# Shaping a nanobody against a DUF1802 family protein

The target is a DUF1802 family protein from Verrucomicrobiota.

Target sequence: MAVFFKDWAVICEAIGQGEQDVILRKGGIHEGREGFSFKHEEFYLFPTLFHAQGDMVKAPWDELAPQLARGKAWELGDQVSIKYRCRVLKAETLTDWAEVQSLDSRHIWKEEIIRERFDWAGKGMSEGSIHVAYLKVEVLDEPLELHYEKSMGGCRSWLEMPL

Starting nanobody, numbered sequentially rather than by an antibody scheme: EVQLAESGGGLVEPGGSLRLSCAASGRGVIILDAGWGRQAPGKQRELVATIDIDGDLSYVDSVKGRFTISRDNAKNTVYLQMNSLKPEDTAVYYCNAFYKDPGRKLETSWGQGTQVTVSS

The two are predicted to dock like this:
Amino acid sequence: MAVFFKDWAVICEAIGQGEQDVILRKGGIHEGREGFSFKHEEFYLFPTLFHAQGDMVKAPWDELAPQLARGKAWELGDQVSIKYRCRVLKAETLTDWAEVQSLDSRHIWKEEIIRERFDWAGKGMSEGSIHVAYLKVEVLDEPLELHYEKSMGGCRSWLEMPL
Amino acid sequence: EVQLAESGGGLVEPGGSLRLSCAASGRGVIILDAGWGRQAPGKQRELVATIDIDGDLSYVDSVKGRFTISRDNAKNTVYLQMNSLKPEDTAVYYCNAFYKDPGRKLETSWGQGTQVTVSS
Repeated sequence: MAVFFKDWAVICEAIGQGEQDVILRKGGIHEGREGFSFKHEEFYLFPTLFHAQGDMVKAPWDELAPQLARGKAWELGDQVSIKYRCRVLKAETLTDWAEVQSLDSRHIWKEEIIRERFDWAGKGMSEGSIHVAYLKVEVLDEPLELHYEKSMGGCRSWLEMPL
Repeated sequence: EVQLAESGGGLVEPGGSLRLSCAASGRGVIILDAGWGRQAPGKQRELVATIDIDGDLSYVDSVKGRFTISRDNAKNTVYLQMNSLKPEDTAVYYCNAFYKDPGRKLETSWGQGTQVTVSS
């Protein structure tokens, strides 16, 4: 079984080109354990075609993002090229906003995107948290070529499927 | 300014179901992250369900398995399907959204709320 992590095409590209080496994701709102977590230590990057990703990233990536995200979401039978594989060197939850801000040079998201992930719904920065994975990327010698299937869609960040 | 409009609240018997909707007004508005909060009389508002742009869902334990959050991006609308309702679910339910408006501003808003009352 191969494991894939979904992120915006522009984020996948920034990671693949060595301009980003962290993933930052919002934690859950749960009294127990729900929501996103970095549960896999190795994964391929699966690009998503969120059409407004260019508005959410810093220059110069904002100019590349529309080219990567053109058209609609993936449609059945579309050829998805998987170019990058990641290994998680470390994963942690940060609760100090200054620590999160110190990662700014390691990713391409605009600060306001990361602030919203840290302090969802304005609960207060003292109660904020964000999940961080520190990554090592490998550019595949040959891209994996997938044909988009129904099983690859849906509301989730992780895909597991046979190659 | 973008406004969030909740609908679908009402009076329902225990065990019943309701579906709440939250529509974002305004041309060119894109909902990025969304959620539902509720406020019972004399209590603080609490988030009970969230959905982000990547489709990751989160629920508090008290509603997990009974409530389902979903979204329809074509309609710029977020839903909360509430099943197996209990008297303790009685509250004003508020939509929350983090969104992009036509001016490329990123903002967070709460709606006006819709009353849900579960009573035998």

Every structure and binding outcome here comes from prediction, and none has been measured.

## CDR2 and the flanking loops

What happens with I30T and S58K, when the binder's Ile30 rests on target His51 and its Ser58 lies against target Gly28 and Ile29, hydrogen bonding to the latter's backbone? The calculation strongly disfavors the pair. No reliable pose emerges, so contacts cannot show which substitution is responsible.

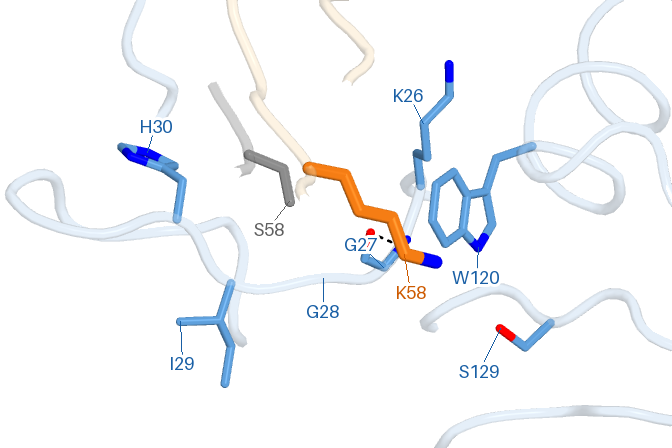
S58K near target Gly28, Ile29 and Trp120, with the old side chain gray, the new one orange and target residues blue. Each close-up shows one of several predicted models, with close polar atoms joined by dashes; some don't hold up in repeat predictions, and the text doesn't count them.

How does S58Y fare alongside K100R, which replaces a CDR3 lysine that touches target Met56 and forms a salt bridge with Asp55? Predicted affinity is lower, and the binder's placement is uncertain. Tyrosine may crowd the target's Ile29 loop, though arginine could also be at fault.

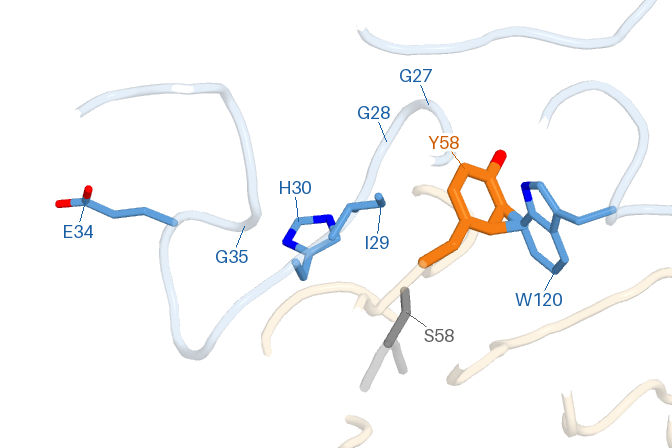
S58Y beside target Gly28, Ile29 and Glu34.

## CDR3 and the target helices

What about N96D and F98Y, where the binder's Asn96 meets target Ala121 and its Phe98 leans on helical Ile113 and Glu116? The variant ranks far lower, without a dependable pose. Added charge or polarity may be hard to accommodate here.

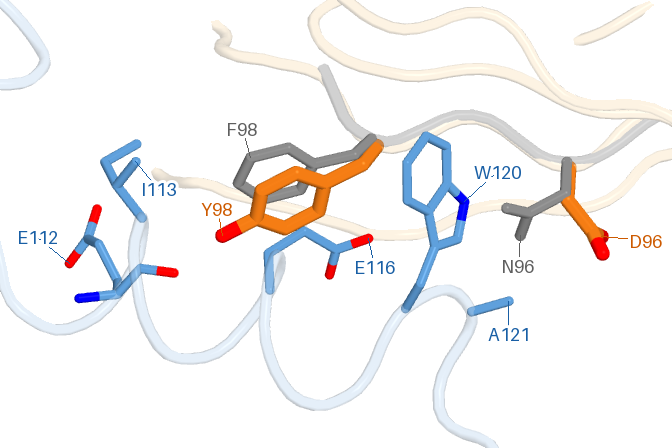
N96D and F98Y laid onto the earlier pose, near target Ile113, Glu116 and Ala121.

What do K100L and L106F do, replacing the lysine paired with target Asp55 and a leucine on target Met56 and Glu112? They are expected to enhance affinity, and this becomes the parent sequence on which the next round builds. Leu100 still contacts Asp55, while Phe106 also reaches target Ile113. Broader nonpolar packing may outweigh the lost salt bridge, although this round cannot divide the credit.

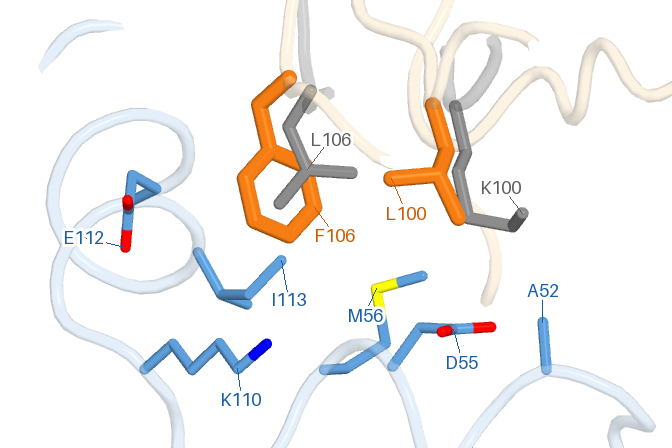
K100L and L106F among target Asp55, Met56, Glu112 and Ile113.

What follows from L57D and R104Q, given that binder Leu57 grazes target Gly35 and binder Arg104 forms a salt bridge with target Asp55? The pair is expected to hurt. Asp57 only brushes target Arg156, and Gln104 scarcely reaches Asp55. Either the reduced contact or the new acid could explain it.

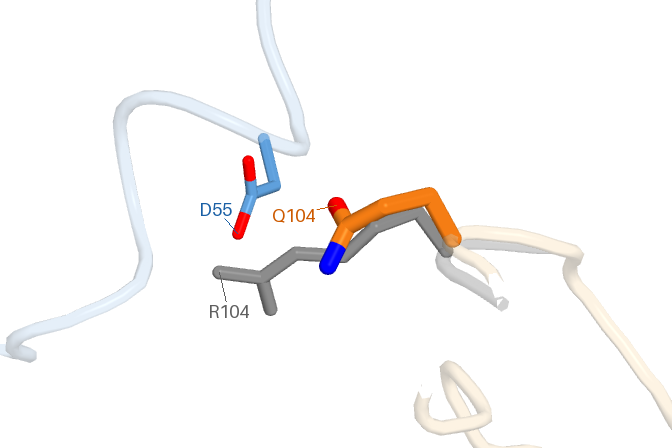
R104Q next to target Asp55.

## CDR2 and CDR3 side chains

Does S58G change anything by removing the serine that hydrogen bonds to the backbone of target Ile29? Predicted affinity is about the same, and the parent sequence keeps serine. Glycine hardly contacts Ile29, suggesting that the bond contributes little.

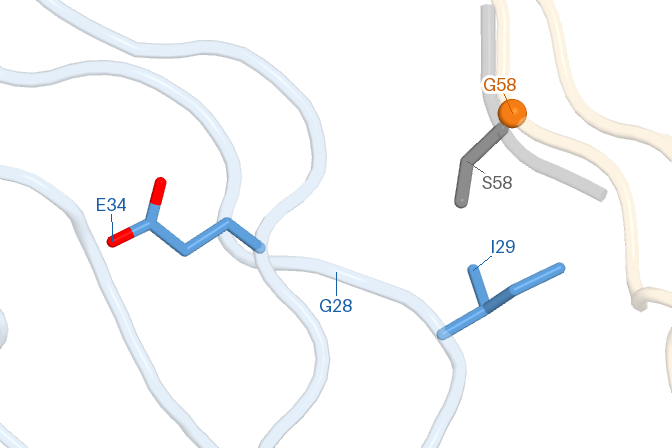
S58G beside target Gly28 and Ile29.

How do I53E and L100G fare, when binder Ile53 sits against target Trp8 and Phe50, and Leu100 against target Asp55? They are strongly disfavored, and no trustworthy pose is found. A carboxylate probably suits that aromatic patch poorly, and glycine offers no side chain for packing, but the effects cannot be separated.

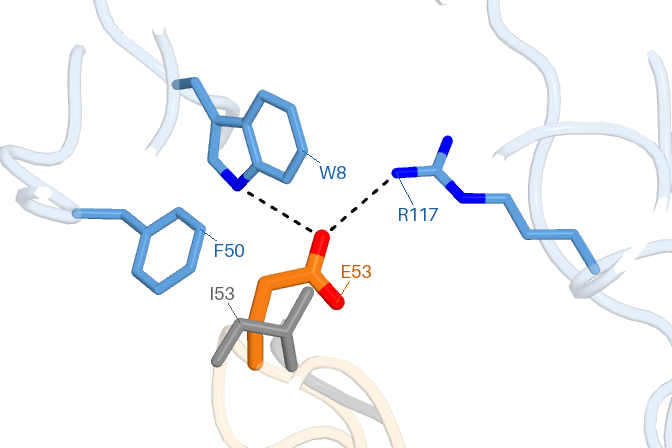
I53E near target Trp8, Phe50 and Arg117.

What if F98M puts a flexible chain in place of the ring on target Ile113 and Glu116? It ranks lower. Met98 keeps Glu116 but loses Ile113, and a hydrogen bond gained between binder Thr108 and Glu116 apparently does not compensate.

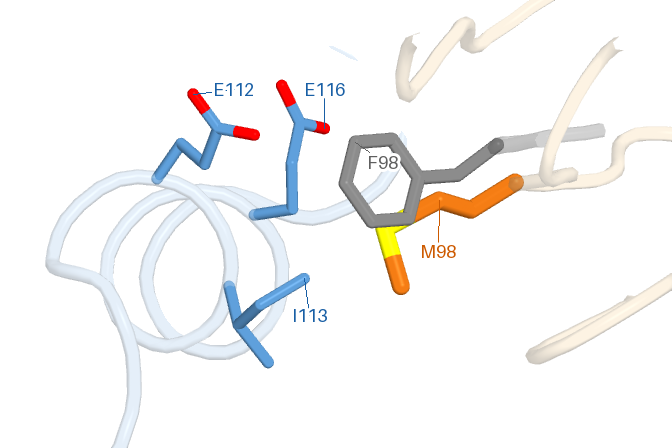
F98M against target Ile113 and Glu116.

And F98H, which offers those same target residues a smaller, polar ring? Predicted affinity is much lower. His98 hydrogen bonds to Glu116 but leaves Ile113, suggesting that nonpolar coverage of this helix matters more than a polar link.

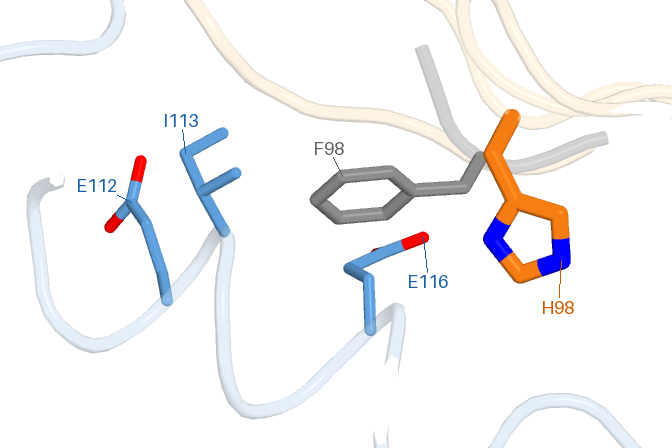
F98H by target Glu112, Ile113 and Glu116.

## Around target Lys26, Glu116 and Asp55

What does reversing a charge with D52R do, where the binder's aspartate only skims target Lys26? It is expected to reduce affinity. Arg52 contacts target Arg25, but its charge lies close to both that residue and Arg117, so repulsion is a likely cause.

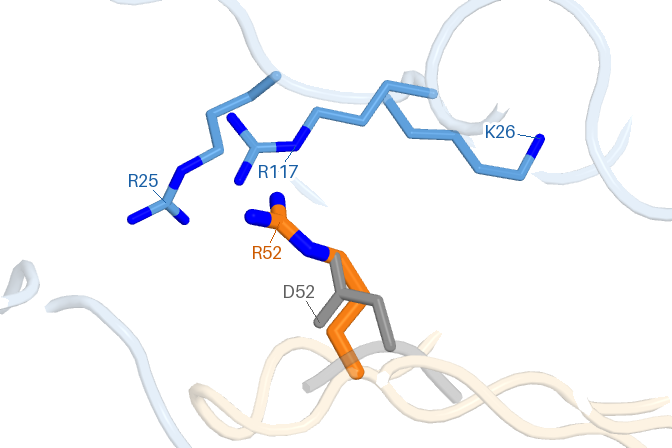
D52R among target Arg25, Lys26 and Arg117.

How about D33S, replacing a CDR1 aspartate close to target Glu116? The calculation favors it, and it joins the parent sequence. Ser33 hydrogen bonds to Glu116, plausibly turning repulsion between two acids into attraction. Elsewhere, binder Ile53 gains contact with target Ile113 and Glu116.

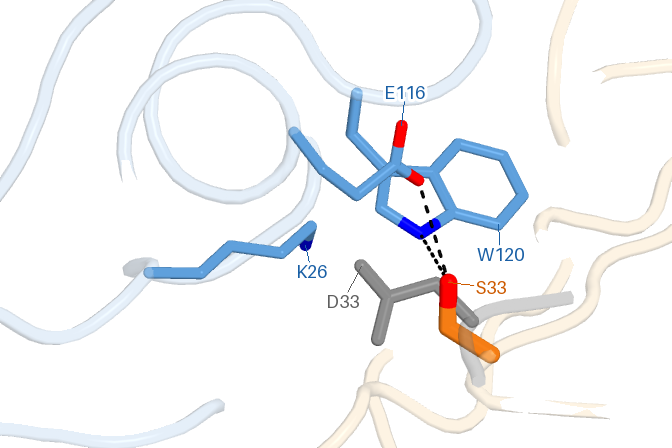
D33S near target Glu116 and Trp120.

What comes of Y59K and L100N, with binder Tyr59 at the fringe of target Ile29 and Leu100 resting on target Asp55? The variant ranks far lower. Lys59 just grazes target Ile29 and Arg33, while Asn100 hydrogen bonds to Asp55 and binder Arg104 loses its salt bridge. The hydrogen bond may be a poor exchange for leucine's packing, though Lys59 could share the blame.

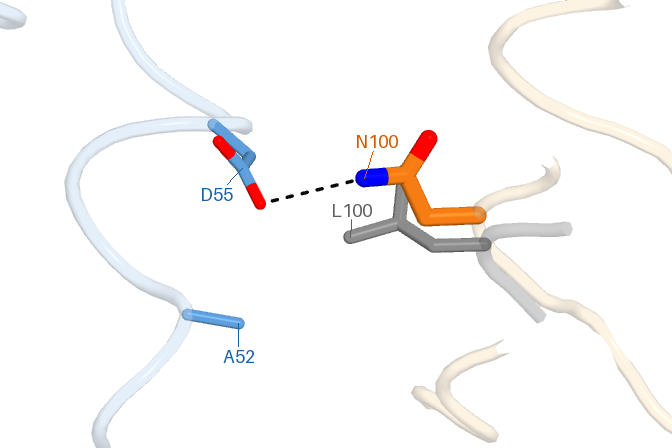
L100N beside target Ala52 and Asp55.

What happens when T50K lengthens and charges a CDR2 residue lying against target Ile29 and Trp120? Predicted affinity is higher, and the substitution is carried forward. Lys50 keeps both contacts and adds a salt bridge to target Glu116 and a hydrogen bond to the Trp120 backbone. Lysine seems to serve twice, packing with its hydrocarbon stem and pairing with its charged tip. The pose also shifts, and binder Asp52 gains a salt bridge to target Lys26, so part of the benefit may be indirect.

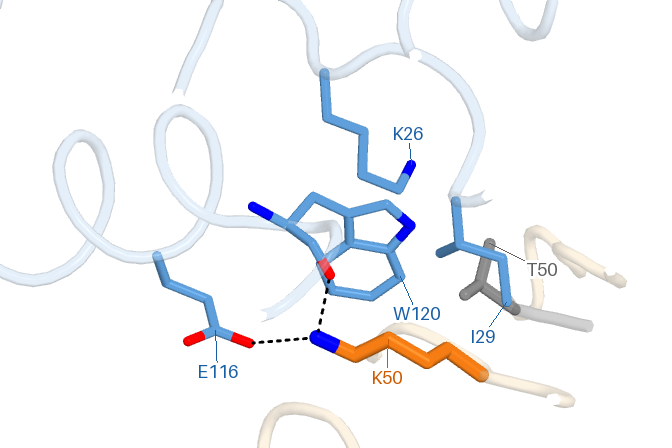
T50K among target Ile29, Glu116 and Trp120.

What of D52L and Y59Q, now that binder Asp52 pairs with target Lys26 and touches Trp120, while Tyr59 brushes target Ile29 and His30? Together they are disfavored. Leu52 retains the packing without the salt bridge, and Gln59 remains peripheral. The missing charge pair is a plausible cause, though it is not tested alone.

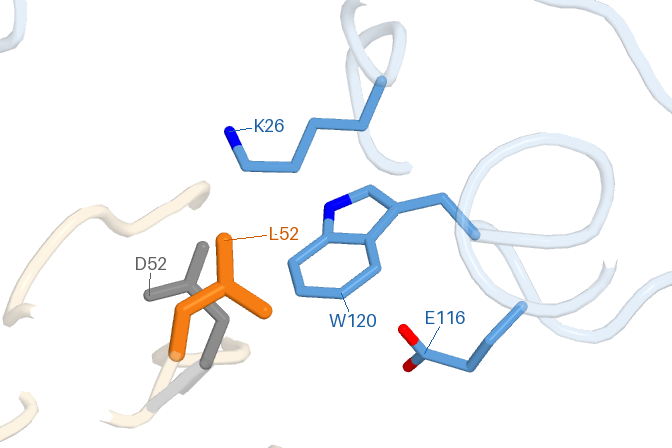
D52L near target Lys26 and Trp120.

## Target Trp8 and the CDR3 contacts

How does D54S fare, shortening the binder aspartate that hydrogen bonds to target Trp8? It is expected to hurt. Ser54 loses that bond and makes only glancing contact with target Cys155, perhaps because serine cannot reach as far.

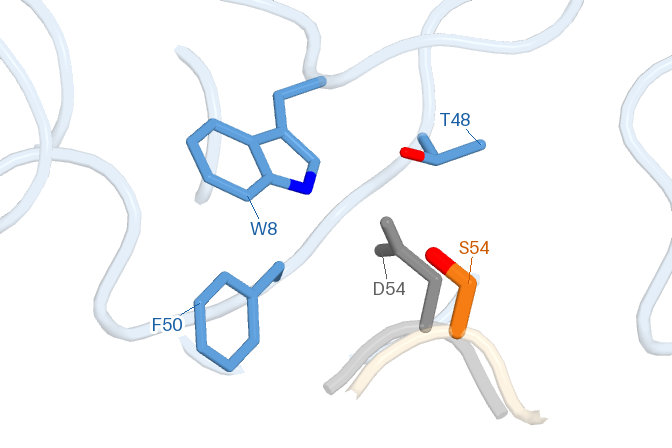
D54S by target Trp8 and Phe50.

What does F98L do, keeping a nonpolar side chain where the ring now spans target Glu112, Ile113 and Glu116? Predicted affinity is much lower. Leu98 holds only Glu116, and new salt bridges from binder Asp54 to target Arg25 and Arg117 do not rescue the ranking. As with methionine and histidine, the Ile113 contact disappears, pointing to a need for phenylalanine's size and shape.

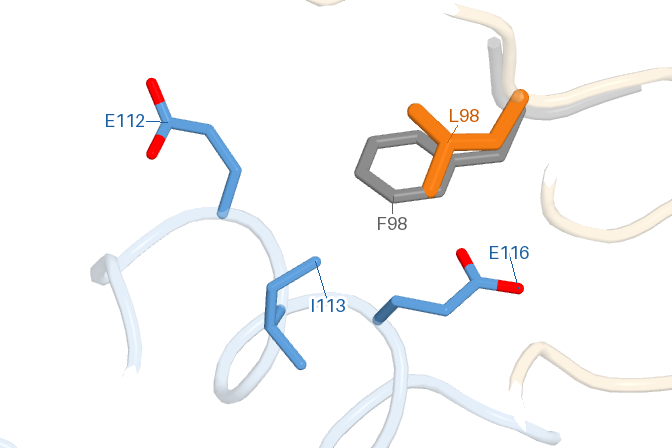
F98L against target Glu112, Ile113 and Glu116.

What if L100K restores the original lysine in place of the leucine on target Asp55? It ranks far lower. Lys100 touches Asp55 without forming a salt bridge, while binder Ile53 loses target Phe50 and binder Asp54 loses its bond to Trp8. This supports leucine over lysine in this background, perhaps because an unpaired charge is costly.

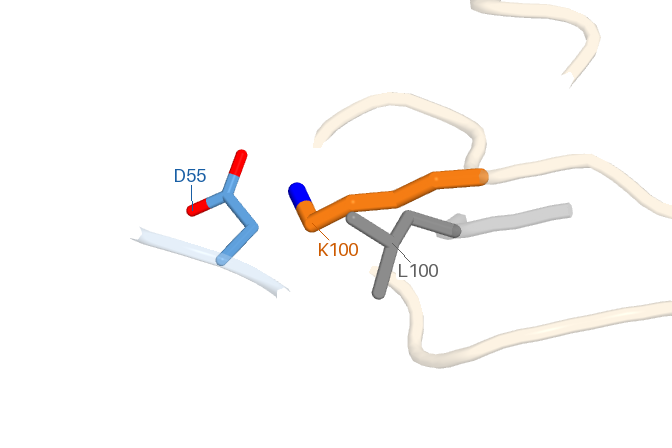
L100K next to target Asp55.

And L100Y, which replaces that leucine on target Asp55 with an aromatic ring? The ranking is essentially unchanged, so leucine stays. Tyr100 adds contact with target Met56 while binder Arg104 loses its salt bridge to Asp55, and the two changes may cancel.

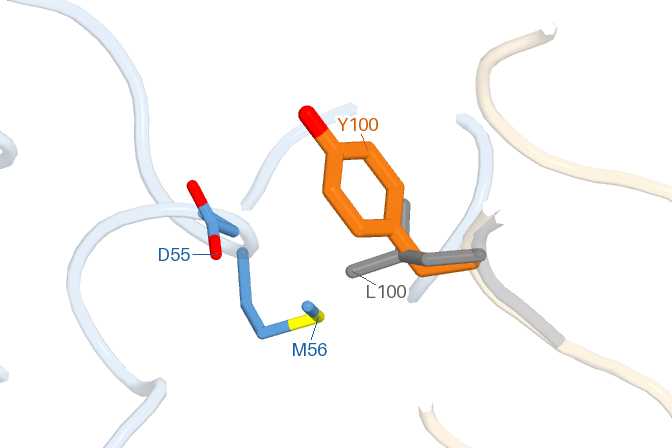
L100Y beside target Asp55 and Met56.

## The whole interface

The best design carries D33S, T50K, K100L and L106F. It ranks far higher than the starting nanobody, and its interface is predicted with confidence.

Its sequence: EVQLAESGGGLVEPGGSLRLSCAASGRGVIILSAGWGRQAPGKQRELVAKIDIDGDLSYVDSVKGRFTISRDNAKNTVYLQMNSLKPEDTAVYYCNAFYLDPGRKFETSWGQGTQVTVSS

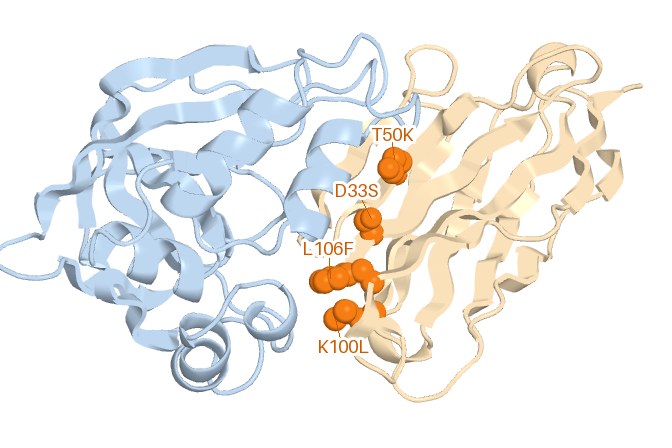
The final complex, with the target pale blue, the binder pale orange and side chains that differ from the start as orange spheres.

Against the target's helices, the predictions favor substantial, largely nonpolar CDR3 side chains. Binder Phe98 covers target Glu112, Ile113 and Glu116, and every variant replacing it ranks lower. Phe106, introduced together with Leu100, spans target Met56 and Ile113. Position 100 accepts leucine or tyrosine, while lysine is disfavored despite the nearby acid.

Near target Glu116, the calculation prefers a small, neutral hydrogen bond donor at binder position 33 and a lysine at 50 that also lies along target Ile29 and Trp120. In the rest of CDR2, it favors keeping Asp52 by target Lys26, Asp54 by Trp8 and, less certainly, Ile53 on Phe50. Binder position 58 tolerates serine or glycine.

The predictions argue against an acid facing target Glu116, a positive charge beside target Arg25 and Arg117, and any loss of the binder's Phe98. On the weaker evidence of paired substitutions, they also discourage bulk at binder position 58 and glycine or asparagine at 100.